A nanobody against a firefly SWIM-type domain

An arginine on a loop of the target, a SWIM-type domain-containing protein from Lampyrinae, offered a binder a positive charge, a long stem to lie against and backbone to hydrogen bond with. The binder was a 116-residue nanobody. Every structure and binding outcome here was predicted, and none was measured.

Target: MALVRELSFALLNDAEESYKQNGKFLEEVLQSLHDVFGEVFVKSADFLETGEVVRYETPNAIRAVLKVGNKKEVYTLFDDINFCHCGTFARVLSGEGLLTCEHVLAARLARISGRMKVNRLTDLQYVEFVSDLVDYIKE

Starting nanobody: QVQLQESGGGLVQAGGSLRLSCAASGNTSSIFNMGWYRQAPGKEREFVAGIAEVSTNYADSVKGRFTISRDNAKNTVYLQMNSLKPEDTAVYYCAAHRLLGSGDYWGQGTQVTVSS

Numbering runs sequentially along each chain, without an antibody scheme. That arginine, R115, initially met the nanobody's F32 in CDR1 and E53 and V54 in CDR2. CDR3 laid L99 and L100 against the target helix around A45, while N33, Y37, F47 and N57 held the target's Y19 to G23 stretch. Each candidate was built on and compared with the reference, the best design up to then. All replacements were in the nanobody.

The first candidate carried T28I, at a CDR1 threonine with no steady target contact. The replacement was predicted to stabilize binding, and this became the reference. Isoleucine made no lasting contact either, so the interface did not explain the gain.

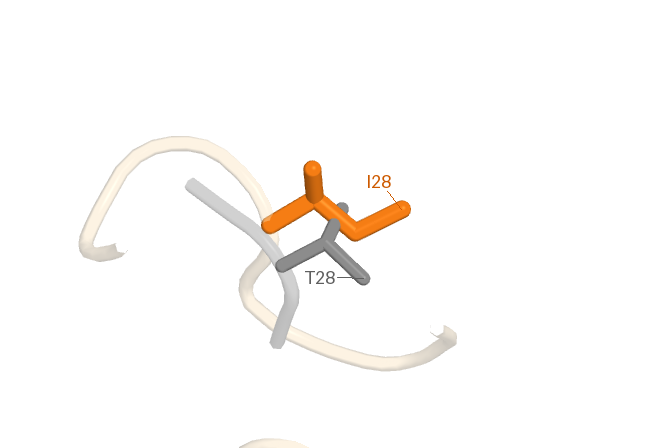
T28I, with no target residue near enough to draw; close-ups show old side chains in gray, new ones in orange and target residues in blue. These views use one predicted model apiece and draw its polar contacts as dashes; the discussion ignores those that don't recur across predictions.

Next came F32Y+A52S+D104S. F32 had packed against the target's L48, S113 and R115, A52 had rested on G114, and D104 in CDR3 had formed a salt bridge with K24. The model expected binding to fall. Y32 hydrogen bonded to the backbone of S113 and R115 but left L48, and the serines only grazed their partners. E53 also lost its salt bridges to R115 and K117. Losing charge pairs probably hurt, though no replacement could be blamed individually.

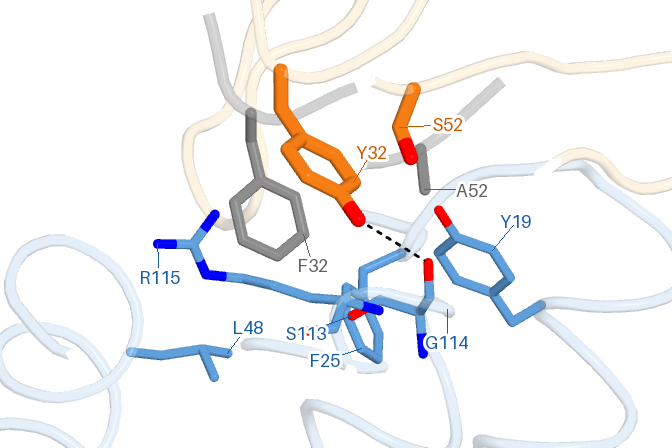
F32Y+A52S near target residues L48, S113, G114 and R115.

L100W enlarged a CDR3 leucine that lay against the target's F41 and A45. The candidate ranked below the reference as a predicted binder. Tryptophan kept F41 and reached L30 but gave up A45, suggesting that the broad ring fitted this helix face less well.

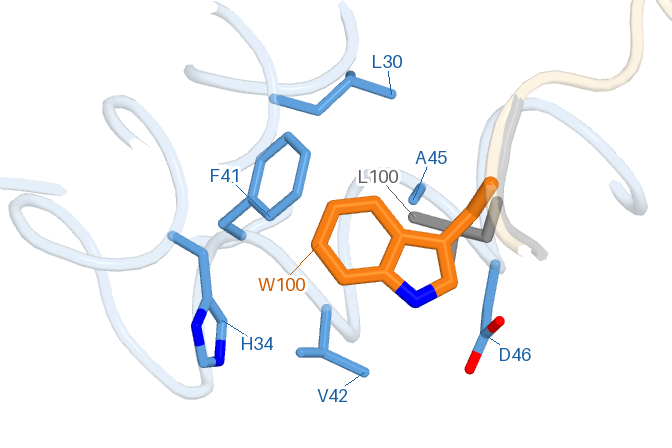
L100W beside target residues L30, F41 and A45.

F32Y+E53V+S55G altered the phenylalanine at the target's L48, the glutamate paired with R115 and K117, and a CDR2 serine that brushed G114. The combination was computed to be strongly destabilizing for binding. Y32 shifted toward Y19 and F25, G55 stayed marginal, and V53 touched R115 and bonded to the G114 backbone but could not pair with a charge. Again, lost salt bridges and a displaced ring were plausible causes that could not be separated.

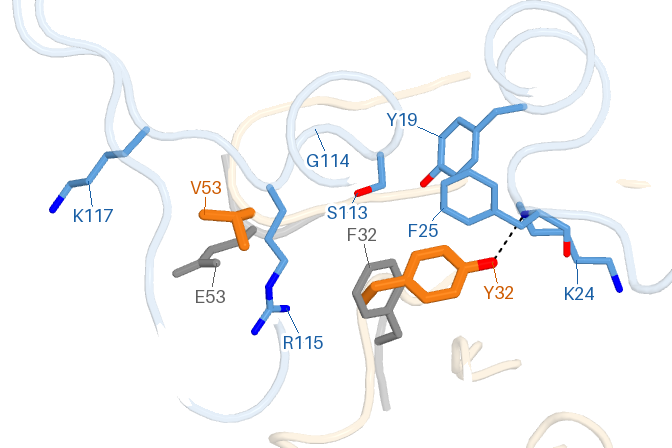
F32Y+E53V with target residues Y19, F25, G114, R115 and K117.

E53V+N57S+L99V removed the same glutamate, a CDR2 asparagine bonded to the backbone of the target's K20, and a leucine seated among F25, A45 and L48. Binding was expected to fall sharply. No reliable pose emerged, so there were no new contacts to read. Weakening three separate footholds together may have been too much.

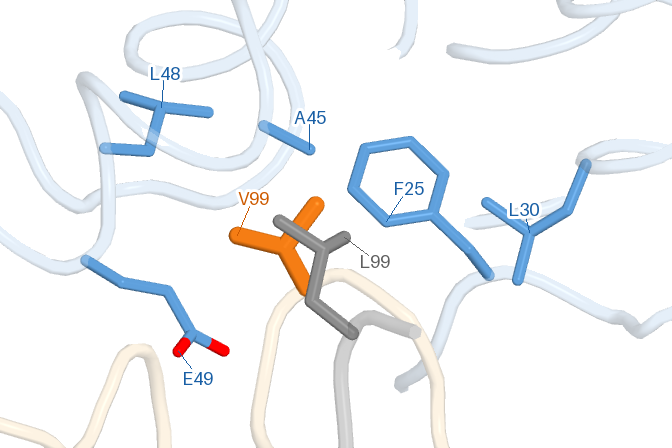
L99V with target residues F25, A45, L48 and E49.

F32I changed only the ring that lay on the target's L48, S113 and R115, at a position that also made a backbone hydrogen bond to R115. The prediction placed it far below the reference. Isoleucine retained only packing on R115, and the neighboring E53 lost its salt bridge to that arginine. A short side chain branched near the backbone apparently could not span the same surface.

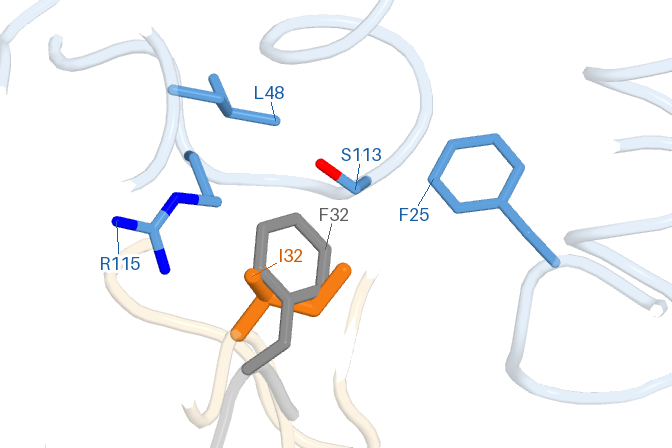
F32I among target residues F25, L48, S113 and R115.

F32L put leucine in place of the same ring. This was predicted to destabilize binding, though less severely. L32 scarcely reached R115, and the E53 bridge to it disappeared again. Hydrophobicity alone seemed insufficient: the flat ring may have helped position the arginine for the glutamate.

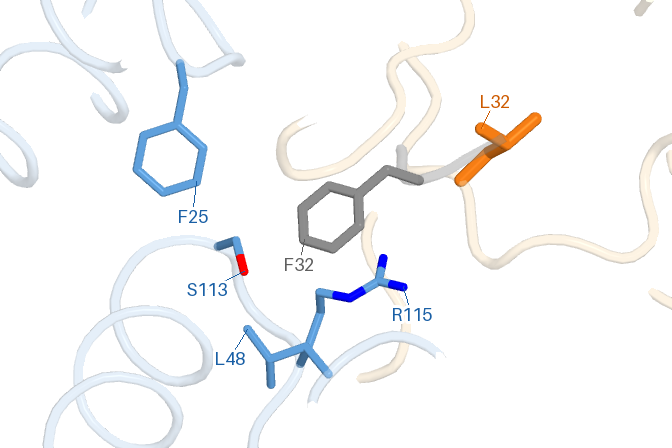
F32L among target residues F25, L48, S113 and R115.

V54H replaced a CDR2 valine that lay along the target's G114 to K117 and shared a backbone hydrogen bond with G114. The model expected binding to rise, and the candidate became the reference. Histidine kept that bond and the packing on R115, M116 and K117. Elsewhere, S30 and L99 engaged R115 and R98 paired with the target's E49, while F32 lost L48, S113 and its backbone bond. The imidazole may have suited this loop-to-strand junction better, although the wider rearrangement obscured the cause.

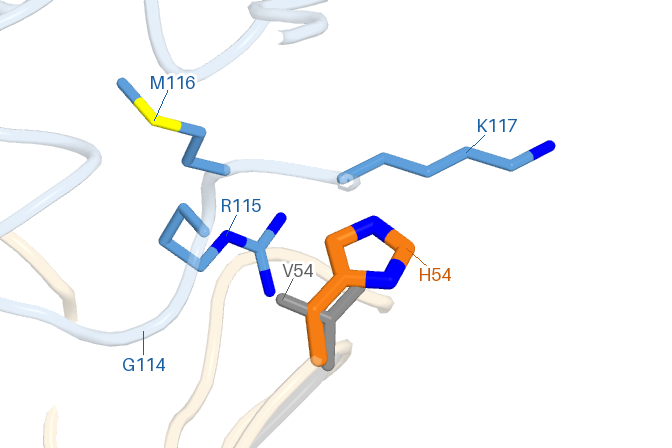
V54H along target residues G114, R115, M116 and K117.

R98G deleted the CDR3 side chain that had just paired with the target's E49. The candidate ranked alongside the reference in predicted binding. Glycine made no steady contact, but L99 now touched E49 and F32 packed on R115. The salt bridge was apparently worth little, or these adjustments made up for it.

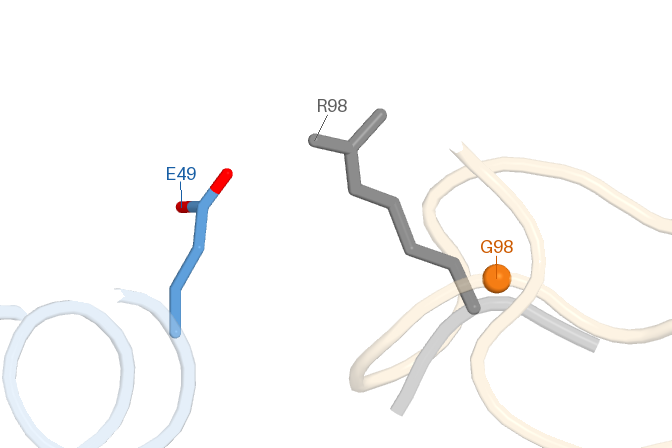
R98G opposite target residue E49.

H54M exchanged the histidine lying on the target's R115, M116 and K117 for a flexible chain. The computed effect on binding was destabilizing. Methionine preserved the backbone bond to G114 and the packing on M116 and K117, but left R115. Since valine and histidine had both touched that arginine, the missing contact may have mattered.

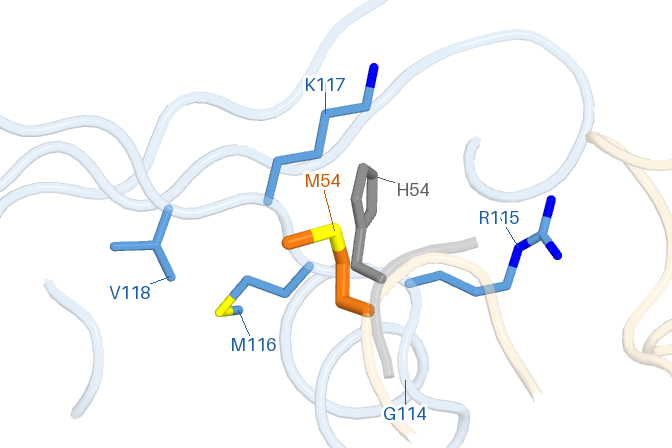
H54M along target residues G114, R115, M116 and K117.

R98K kept a positive charge where arginine had met the target's E49. Binding was expected to hold. Lysine formed no persistent contact, while F32 regained S113 and R115. Together with the glycine result, this suggested that position 98 carried little of the interface.

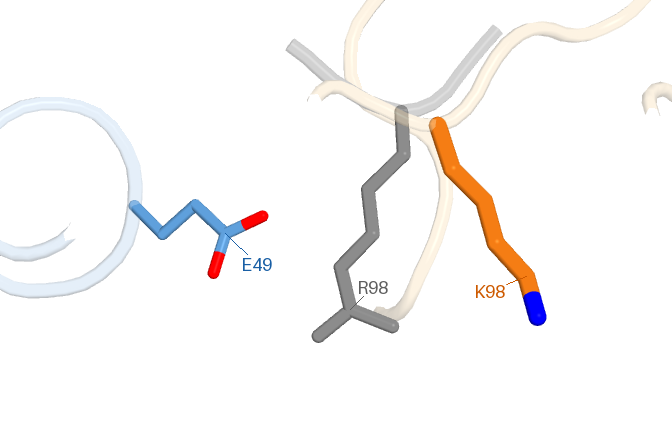
R98K opposite target residue E49.

S55G+R98G+S102D changed the serine grazing the target's G114, the arginine paired with E49, and a CDR3 serine without a steady partner. The modelled binder stood about level with the reference. G55 made a backbone hydrogen bond with G114, G98 had no partner, and D102 put a negative charge close to E49. The new bond and the repulsion might have cancelled, or both might have been minor.

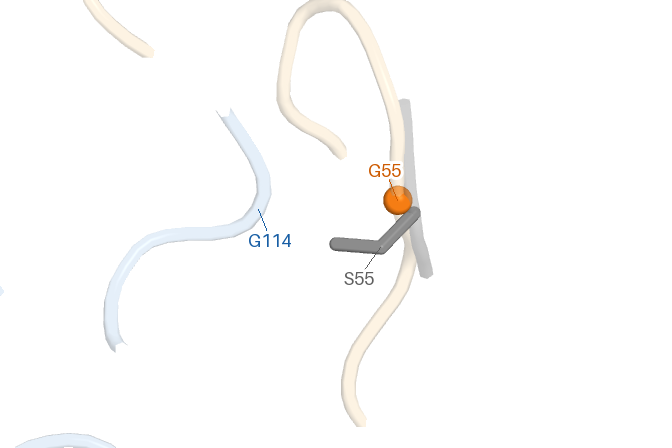
S55G next to target residue G114.

H54V+S55G+H97G restored valine in place of the histidine along the target's R115 to K117, trimmed the adjacent serine, and removed a CDR3 histidine resting on K24. It was predicted to be severely destabilizing, and no dependable pose was found. V54 and G55 had each appeared in posed complexes, so suspicion fell on H97G, which could have lost K24 and loosened CDR3, but it was never tested alone.

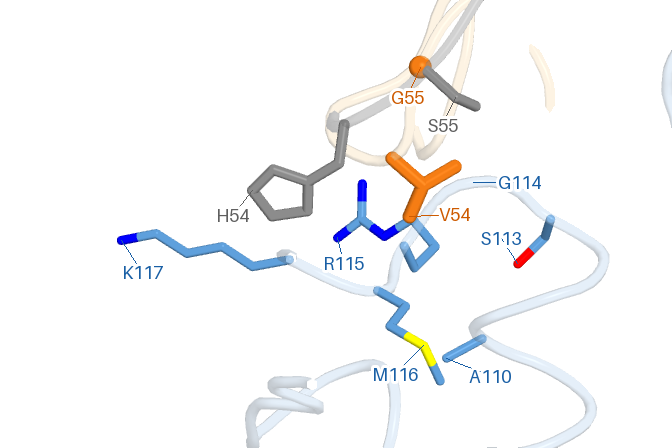
H54V+S55G laid onto the earlier design's pose, with target residues G114, R115, M116 and K117.

E53Y+L99W+G101F put aromatic rings in place of the glutamate paired with the target's R115, the leucine then packed on R115, and a CDR3 glycine skimming L30. The model expected a steep fall in binding and could not place the nanobody with confidence. Crowding and the lost charge were both reasonable guesses.

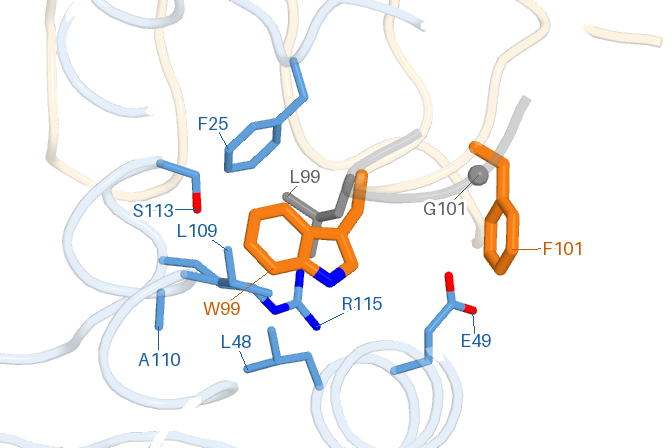
L99W+G101F with target residues F25, L48, E49 and R115.

S55G+R98G+G101Y changed the serine beside the target's G114, the arginine at E49 and the glycine near L30. The candidate ranked above the reference as a predicted binder and replaced it. G55 bonded to the G114 backbone, G98 remained without a partner, Y101 packed against E49, and F32 settled onto F25, L48 and S113. Tyrosine could cover the glutamate's stem without bringing a like charge, making it a tempting explanation. However, the earlier neutral combination also contained S102D, so the contribution of G101Y was not isolated.

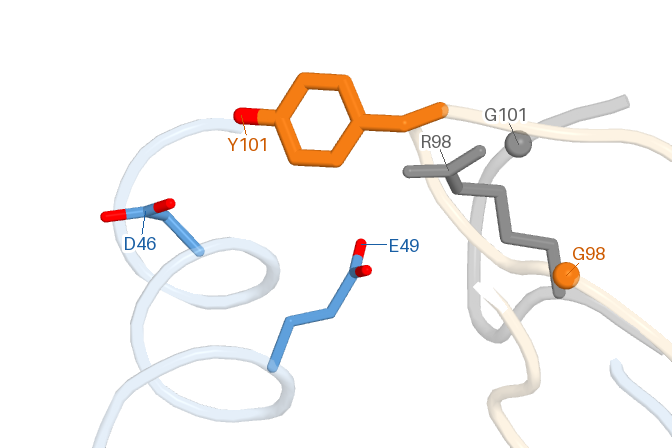
G101Y+R98G near target residues D46 and E49, with the old binder laid onto the new pose.

The best design overall was therefore T28I+V54H+S55G+R98G+G101Y, with a confidently modelled interface and predicted binding far better than the start.

Final nanobody: QVQLQESGGGLVQAGGSLRLSCAASGNISSIFNMGWYRQAPGKEREFVAGIAEHGTNYADSVKGRFTISRDNAKNTVYLQMNSLKPEDTAVYYCAAHGLLYSGDYWGQGTQVTVSS

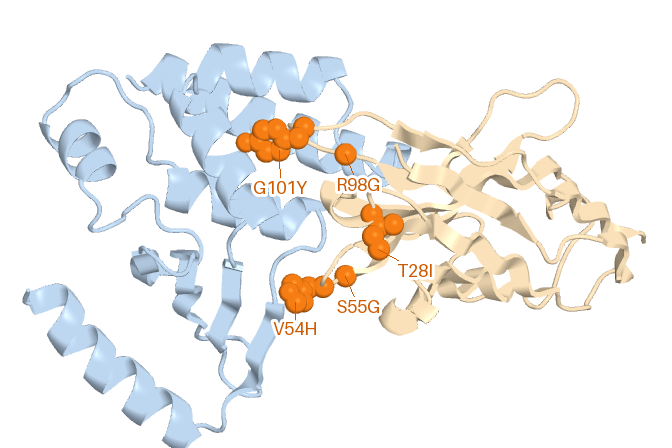
The whole final complex, with the target pale blue, the binder pale orange and side chains differing from the start as orange spheres.

For this target, the predictions favored surrounding R115, with phenylalanine at nanobody position 32, glutamate at 53 and histidine at 54, and with backbone bonds from H54 and G55 to the target's G114. They favored leucines at 99 and 100 against the A45 helix, and tyrosine at 101 over E49 in the company of G55 and G98. Isoleucine at 28 helped for no visible reason, and position 98 needed no charge.

The best model also retained N33, Y37, F47 and N57 along the target's Y19 to G23, and H97 and D104 at K24, though none was tested singly. The clearest things to avoid were isoleucine or leucine at 32, methionine at 54 and tryptophan at 100. Every combination that removed E53 or L99 was also predicted to bind far worse, so both were best left in place.